The binder covered a largely helical surface on a carrier domain-containing protein from Actinomycetes, where a patch of methionine, isoleucine and leucine side chains lay among polar and acidic residues. The binder itself was a minibinder of 83 residues.

Target sequence: MTDRETLAGRQTPAGRETPAGDALDERFVELLRGVLPAAKRAEPITPDLDLKAAGLDSMATIELLLRLENAYRVTLPDSALNGRTFATPAAVWSAVEEQREA

Starting binder sequence: SHYIHSIQASVSSQLHAVLAIVAPRDDGLGSRAEFIIAMLTDFSSKTKAALRAGETPVSELEREAERAARILSAFMKSTLRKL

Modelled complex:
Amino acid sequence: MTDRETLAGRQTPAGRETPAGDALDERFVELLRGVLPAAKRAEPITPDLDLKAAGLDSMATIELLLRLENAYRVTLPDSALNGRTFATPAAVWSAVEEQREA
Amino acid sequence: SHYIHSIQASVSSQLHAVLAIVAPRDDGLGSRAEFIIAMLTDFSSKTKAALRAGETPVSELEREAERAARILSAFMKSTLRKL
Repeated sequence: MTDRETLAGRQTPAGRETPAGDALDERFVELLRGVLPAAKRAEPITPDLDLKAAGLDSMATIELLLRLENAYRVTLPDSALNGRTFATPAAVWSAVEEQREA
Repeated sequence: SHYIHSIQASVSSQLHAVLAIVAPRDDGLGSRAEFIIAMLTDFSSKTKAALRAGETPVSELEREAERAARILSAFMKSTLRKL
């Protein structure tokens, strides 16, 4: 257990709250896992995972885009619709988080 | 291969019909459709290459084509709801 959870005062005792700035939200990770090949779904999804190497093909990219926009009620701007955005989980999440803040 | 081509032709036709509706718009929906068409074009090219190579089971390519059709249907519904 870390003192950060205690100092926050409003957190669950189990430390399950995702603080502001957390790169990988649990809901996001599960959406992302759902579009990867079954053989890759048991592997940890780290912020710097190479998504193309993990099996995020063109069709899975479109599926992920649609699921994220629906789940988080955002529309990614044209500037985010590129290969850099979908290169890693951190980049995808950053694009989603930026639209939630706007 | 007839079945796969039929699915791909239907998907392509439907997506281009949606693009014709959204491409003249200046709210970003046209650019988004163009991005997805580029991804579907890449998918179709890879499927055609896999059929020619004969290294991937046809049933697997059929399942992949059916998945693409479902994803495109979801995309079209989402895009039309934003009109």

The target's nonpolar patch comprised M59, I62, L65, L66 and L81, bordered by S58, E63, E69 and D78. The binder faced it with helices 2 and 3. Nothing was measured: all structures and binding effects described here were computed predictions. Each variant was compared with the template, the best design up to that point.

## Variant 1: positions 43 and 72

When F to H at position 43 and L to M at position 72 were introduced, predicted binding improved greatly. H43 lay against target M59, as F43 had, and neither residue at binder position 72 made a steady contact. Elsewhere, binder F35 and I36 reached target L65, and binder R81 hydrogen-bonded to target N70, while three links to target S58, M59 and E63 were lost. These mixed changes did not clearly explain the gain or single out either swap. The variant became the template.

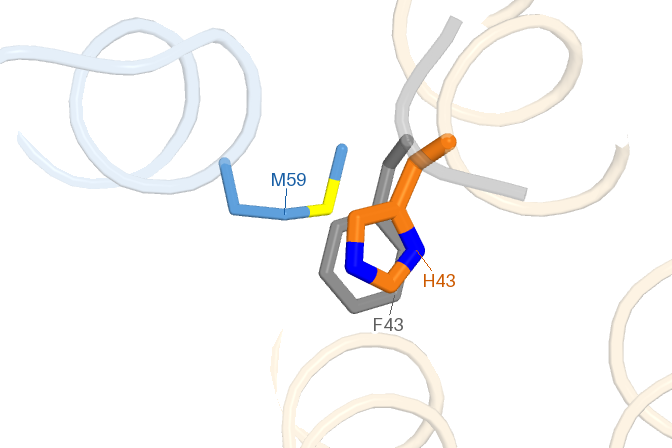
F to H at position 43 beside target M59, with the old side chain gray, the new one orange and the target residue blue. The close-ups each come from a single predicted structure, whose polar contacts are dashed; the discussion ignores those that don't recur across predictions.

## Variant 2: positions 39, 74 and 82

The predicted effect of M to A at position 39, A to G at position 74 and K to M at position 82 was strongly unfavorable. A39 still touched target S58 and I62 but no longer T61. M82 kept contact with target T75 but lost the lysine's salt bridge to E69 and hydrogen bonds to T75 and the V74 backbone. G74, like the alanine, only grazed target L66, but may have loosened helix 3. Any of the three could have contributed, and none was kept.

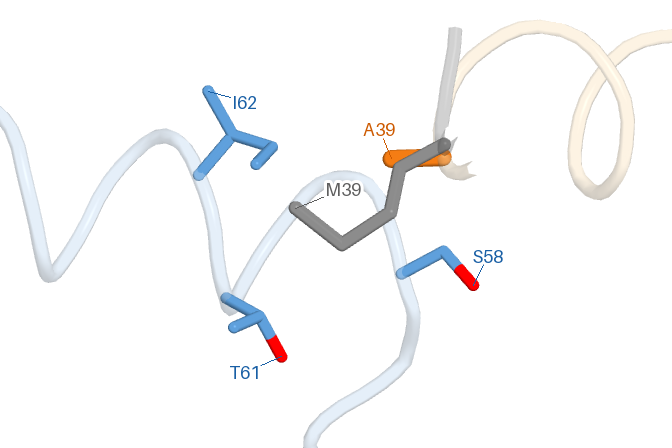
M to A at position 39, with target S58, T61 and I62.

## Variant 3: positions 28, 31 and 40

In the modelled complex, G to S at position 28, S to K at position 31 and L to F at position 40 were together affinity-enhancing. S28 brushed target D78, and K31 rested against it as the serine had. F40 kept the leucine's contact with target M59 but not I62. Binder D42 and R67 regained their polar links to target S58 and E63. A hydroxyl and a positive charge plausibly suited the acidic D78, although no swap was isolated. All three entered the template.

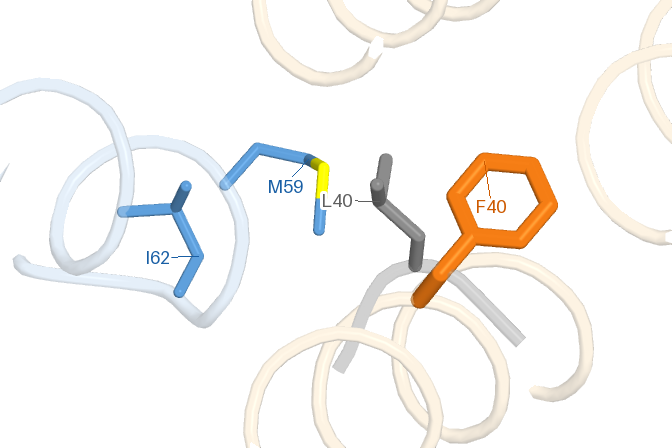
L to F at position 40, with target M59 and I62.

## Variant 4: position 36

With I to G at position 36, predicted binding improved. The isoleucine had packed against target I62, which the glycine scarcely reached, and binder M39 lost contact with target T61. Lost contacts did not explain a gain, but removing bulk may have let helix 2 sit more comfortably over I62. The swap was carried forward.

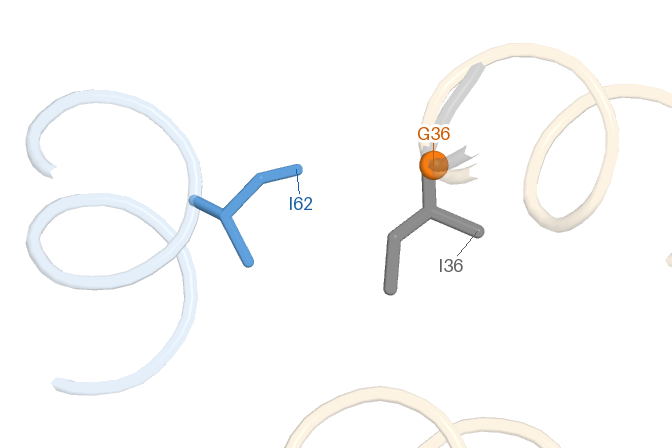
I to G at position 36, with target I62.

## Variant 5: position 43

For H to V at position 43, the computed effect on binding was essentially null. Both side chains lay against target M59, suggesting that this contact did not require a ring. Binder F75 lost its contact with target L65. The template kept H43.

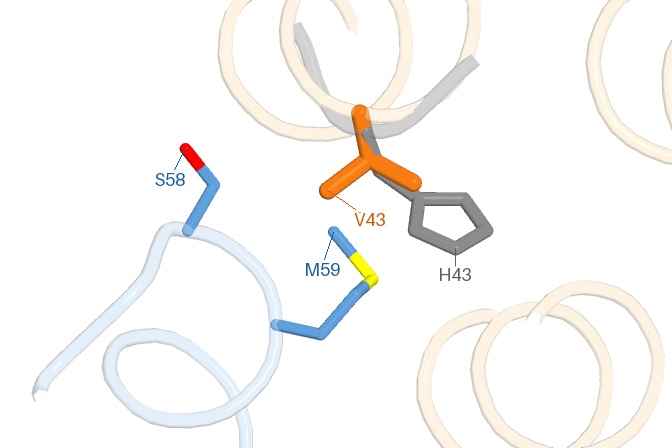
H to V at position 43, with target S58 and M59.

## Variant 6: position 39

The swap of M to Q at position 39 was predicted to be affinity-neutral. Glutamine, similar in length to methionine, preserved the packing against target S58 and I62 and added a hydrogen bond to S58, while binder F35 reached target T61. The cost of burying an amide may have offset these additions. M39 was retained.

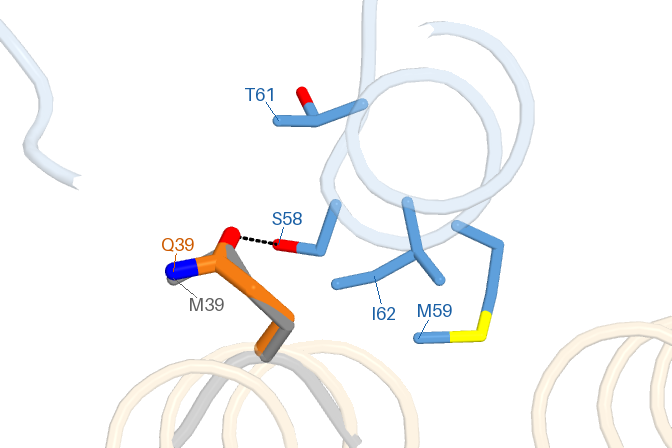
M to Q at position 39, with target S58, M59, T61 and I62.

## Variant 7: position 42

When D to E at position 42 was introduced, predicted binding stayed about the same. The longer acid still touched target S58 but no longer hydrogen-bonded to it. The backbone of binder M39 bonded to S58 instead, perhaps compensating. The template was unchanged.

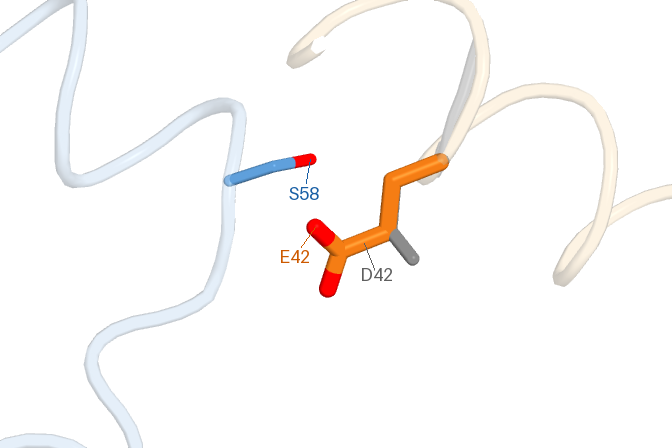
D to E at position 42, with target S58.

## Variant 8: positions 78 and 82

The modelled effect of S to L at position 78 with K to H at position 82 was negligible. L78 packed against target L66, which the serine had only skimmed. H82 gave up the lysine's salt bridge to target E69 and hydrogen bond to T75, and binder S28 lost a hydrogen bond to target D78. New nonpolar packing may have balanced the polar losses. Neither swap was kept.

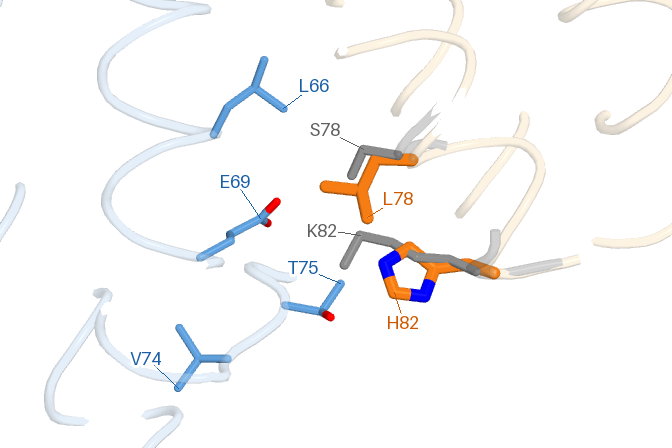
K to H at position 82 and S to L at position 78, with target L66, E69, V74 and T75.

## Variant 9: positions 28 and 35

Together, S to D at position 28 and F to Y at position 35 were affinity-neutral in the prediction. D28 replaced a hydrogen bond to target D78 with a nearby like charge, but binder K31 formed a possibly offsetting salt bridge to D78. Y35 preserved the ring's contacts with target I62 and L81, and binder M39 reached target T61. The template stood.

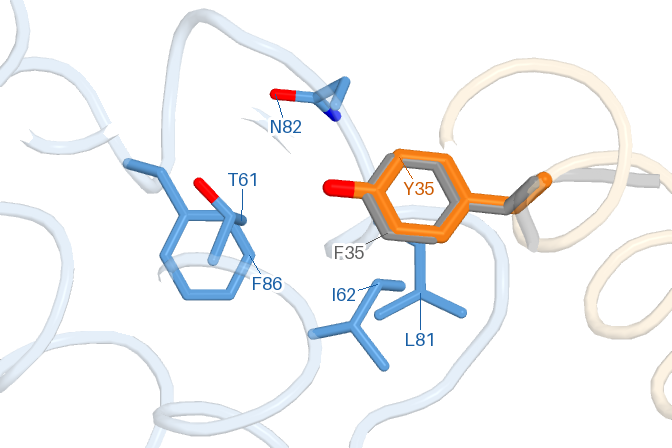
F to Y at position 35, with target T61, I62, L81, N82 and F86.

## Variant 10: positions 36, 43 and 67

With G to L at position 36, H to M at position 43 and R to Y at position 67, predicted binding weakened sharply. L36 packed against target I62, and M43 maintained contact with target M59. Y67 traded the salt bridge to target E63 for a hydrogen bond and packing against E63 and M59. Binder R32 gained a hydrogen bond to the backbone of target L76, but binder F40 and M72 both lost M59. Given variant 4, renewed bulk at position 36 was a plausible but unproven cause. The swaps were dropped.

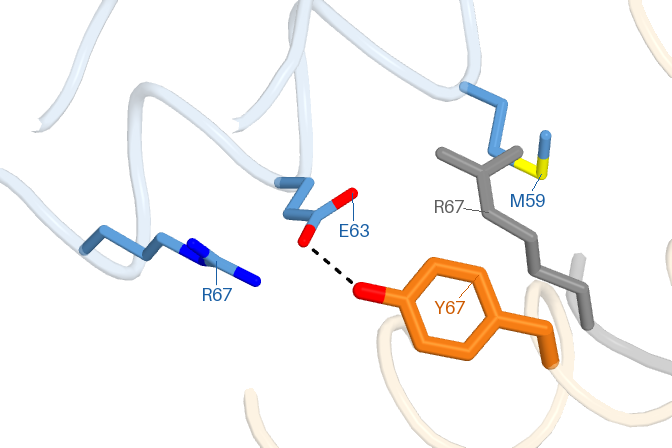
R to Y at binder position 67, with the target's M59, E63 and its own R67.

## Variant 11: positions 28, 42 and 68

For S to A at position 28, D to G at position 42 and A to S at position 68, the predicted net effect was null. The first two swaps removed hydrogen bonds to target D78 and S58, respectively, while S68 touched target M59 as the alanine had. Those peripheral bonds therefore appeared dispensable in this combination. Nothing was carried forward.

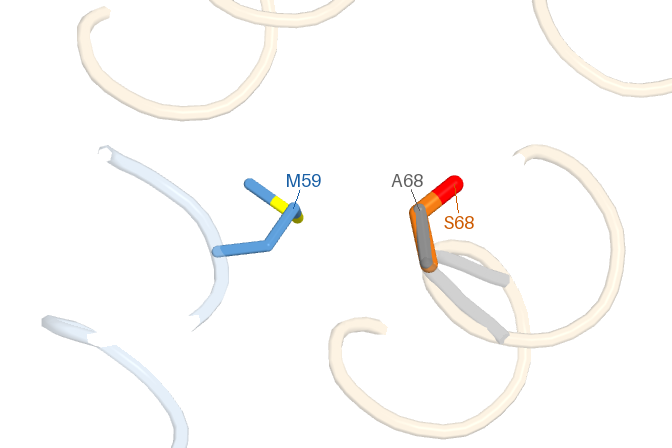
A to S at position 68, with target M59.

## Variant 12: position 67

On its own, R to Y at position 67 was computed to be affinity-neutral. Tyrosine replaced the salt bridge to target E63 with a hydrogen bond and packing, and binder I71 lost contact with target M59. The decline in variant 10 thus probably arose from the other swaps or from the combination. The template kept its arginine.

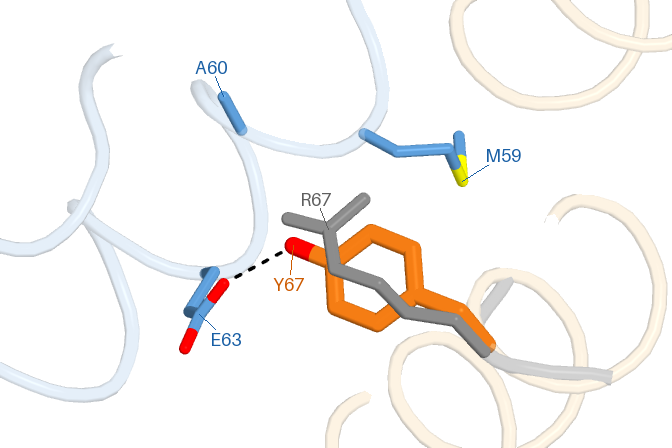
R to Y at position 67, with target M59, A60 and E63.

## Variant 13: positions 56 and 59

When T to I at position 56 and S to E at position 59 were introduced, expected binding hardly changed. These binder positions, in a loop and in helix 3 respectively, had no lasting contact with the target before or after. Neither swap was adopted.

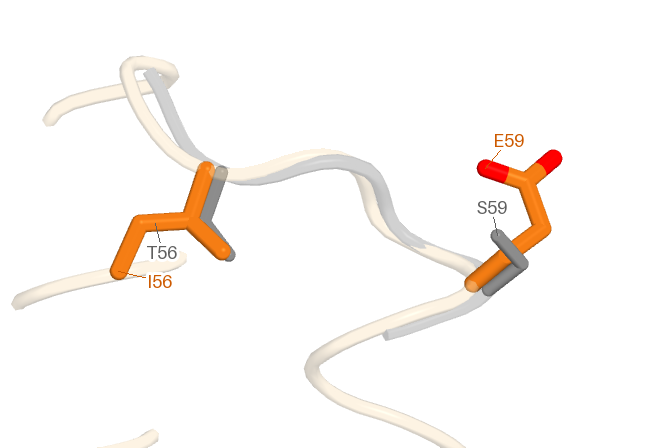
T to I at position 56 and S to E at position 59, with no target residue near enough to draw.

## Variant 14: position 71

The predicted effect of I to H at position 71 was close to null. Isoleucine had spanned target M59, I62 and E63, whereas histidine touched only E63 and hydrogen-bonded to it. That bond may have made up for the lost packing. I71 stayed in the template.

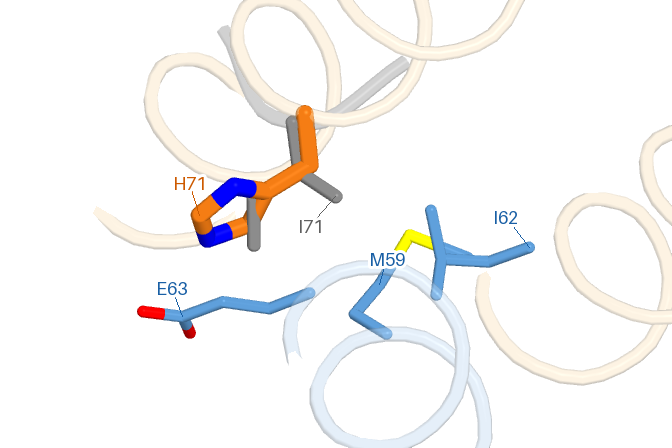
I to H at position 71, with target M59, I62 and E63.

## Variant 15: position 32

In the modelled complex, R to Y at position 32 was an affinity-neutral change. Tyrosine kept the contact with target L81, replaced the salt bridge to E69 with a hydrogen bond, and lay against L65 and E69. Binder F35 gained target T61 and L65 as binder F75 lost L65, suggesting that packing was mostly redistributed. R32 was retained.

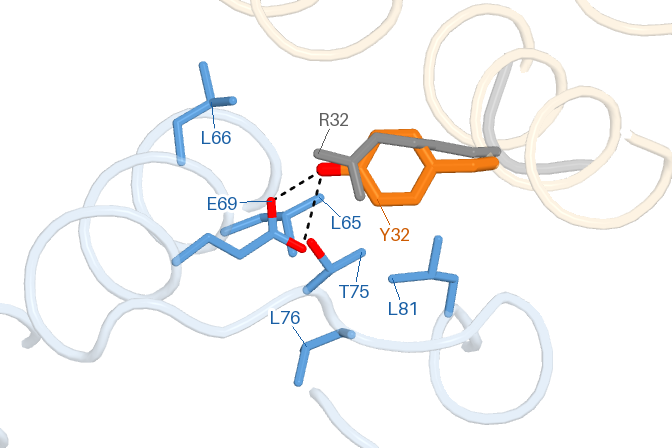
R to Y at position 32, with target L65, L66, E69, T75, L76 and L81.

## Variant 16: position 75

With F to L at position 75, predicted binding remained much the same. Leucine still covered target I62 and L66 but fell short of L65, and binder S28 lost its hydrogen bond to target D78. A smaller nonpolar side chain apparently sufficed. The template kept F75.

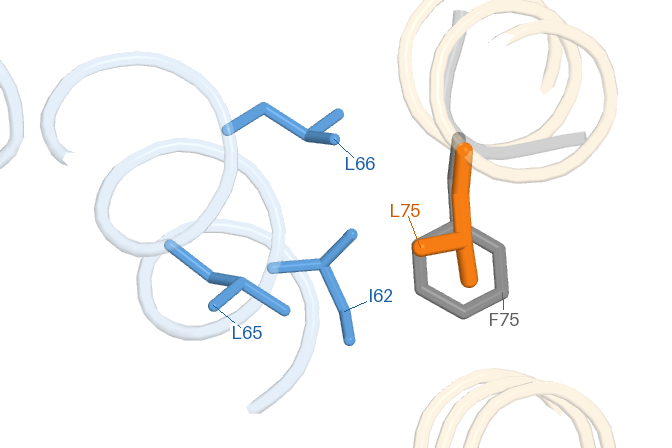
F to L at position 75, with target I62, L65 and L66.

## The final design and the target's preferences

The best design overall was variant 4, which carried S28, K31, G36, F40, H43 and M72. It was predicted to bind far better than the starting design, and its interface was modelled with confidence.

Final binder sequence: SHYIHSIQASVSSQLHAVLAIVAPRDDSLGKRAEFGIAMFTDHSSKTKAALRAGETPVSELEREAERAARIMSAFMKSTLRKL

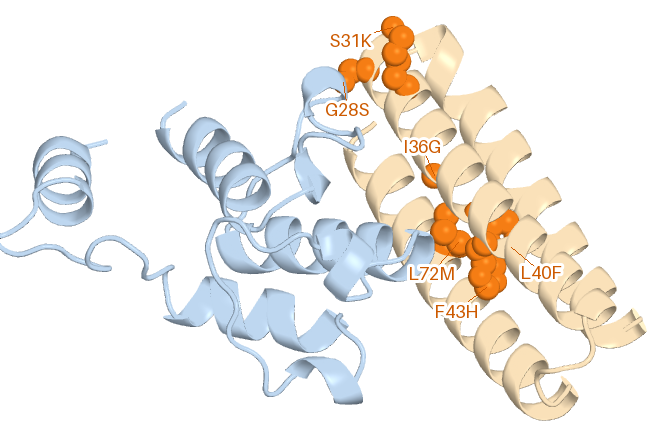
The whole final complex, with the target pale blue, the binder pale orange and side chains that differ from the start as orange spheres.

The predictions favored a mostly nonpolar binder face, with F35, M39 and F40 on helix 2 and A68, I71, M72 and F75 on helix 3 covering target M59, I62, L65, L66 and L81. Binder position 39 accepted either long side chain, methionine or glutamine. Histidine or valine served at position 43, isoleucine or histidine at 71, and phenylalanine or leucine at 75. At position 36, opposite target I62, glycine was preferred to isoleucine.

Around this core, the favored design met the target's acids with basic or hydrogen-bonding side chains: binder R32 and K82 at target E69, binder R67 at target E63, and binder S28 and K31 at target D78. Tyrosine could stand in for either arginine, and extra hydrogen bonds did not reliably help. The predictions argued against a bulky residue at position 36 and, with the individual causes unresolved, against shortening M39 while removing the charge of K82 and placing glycine in helix 3.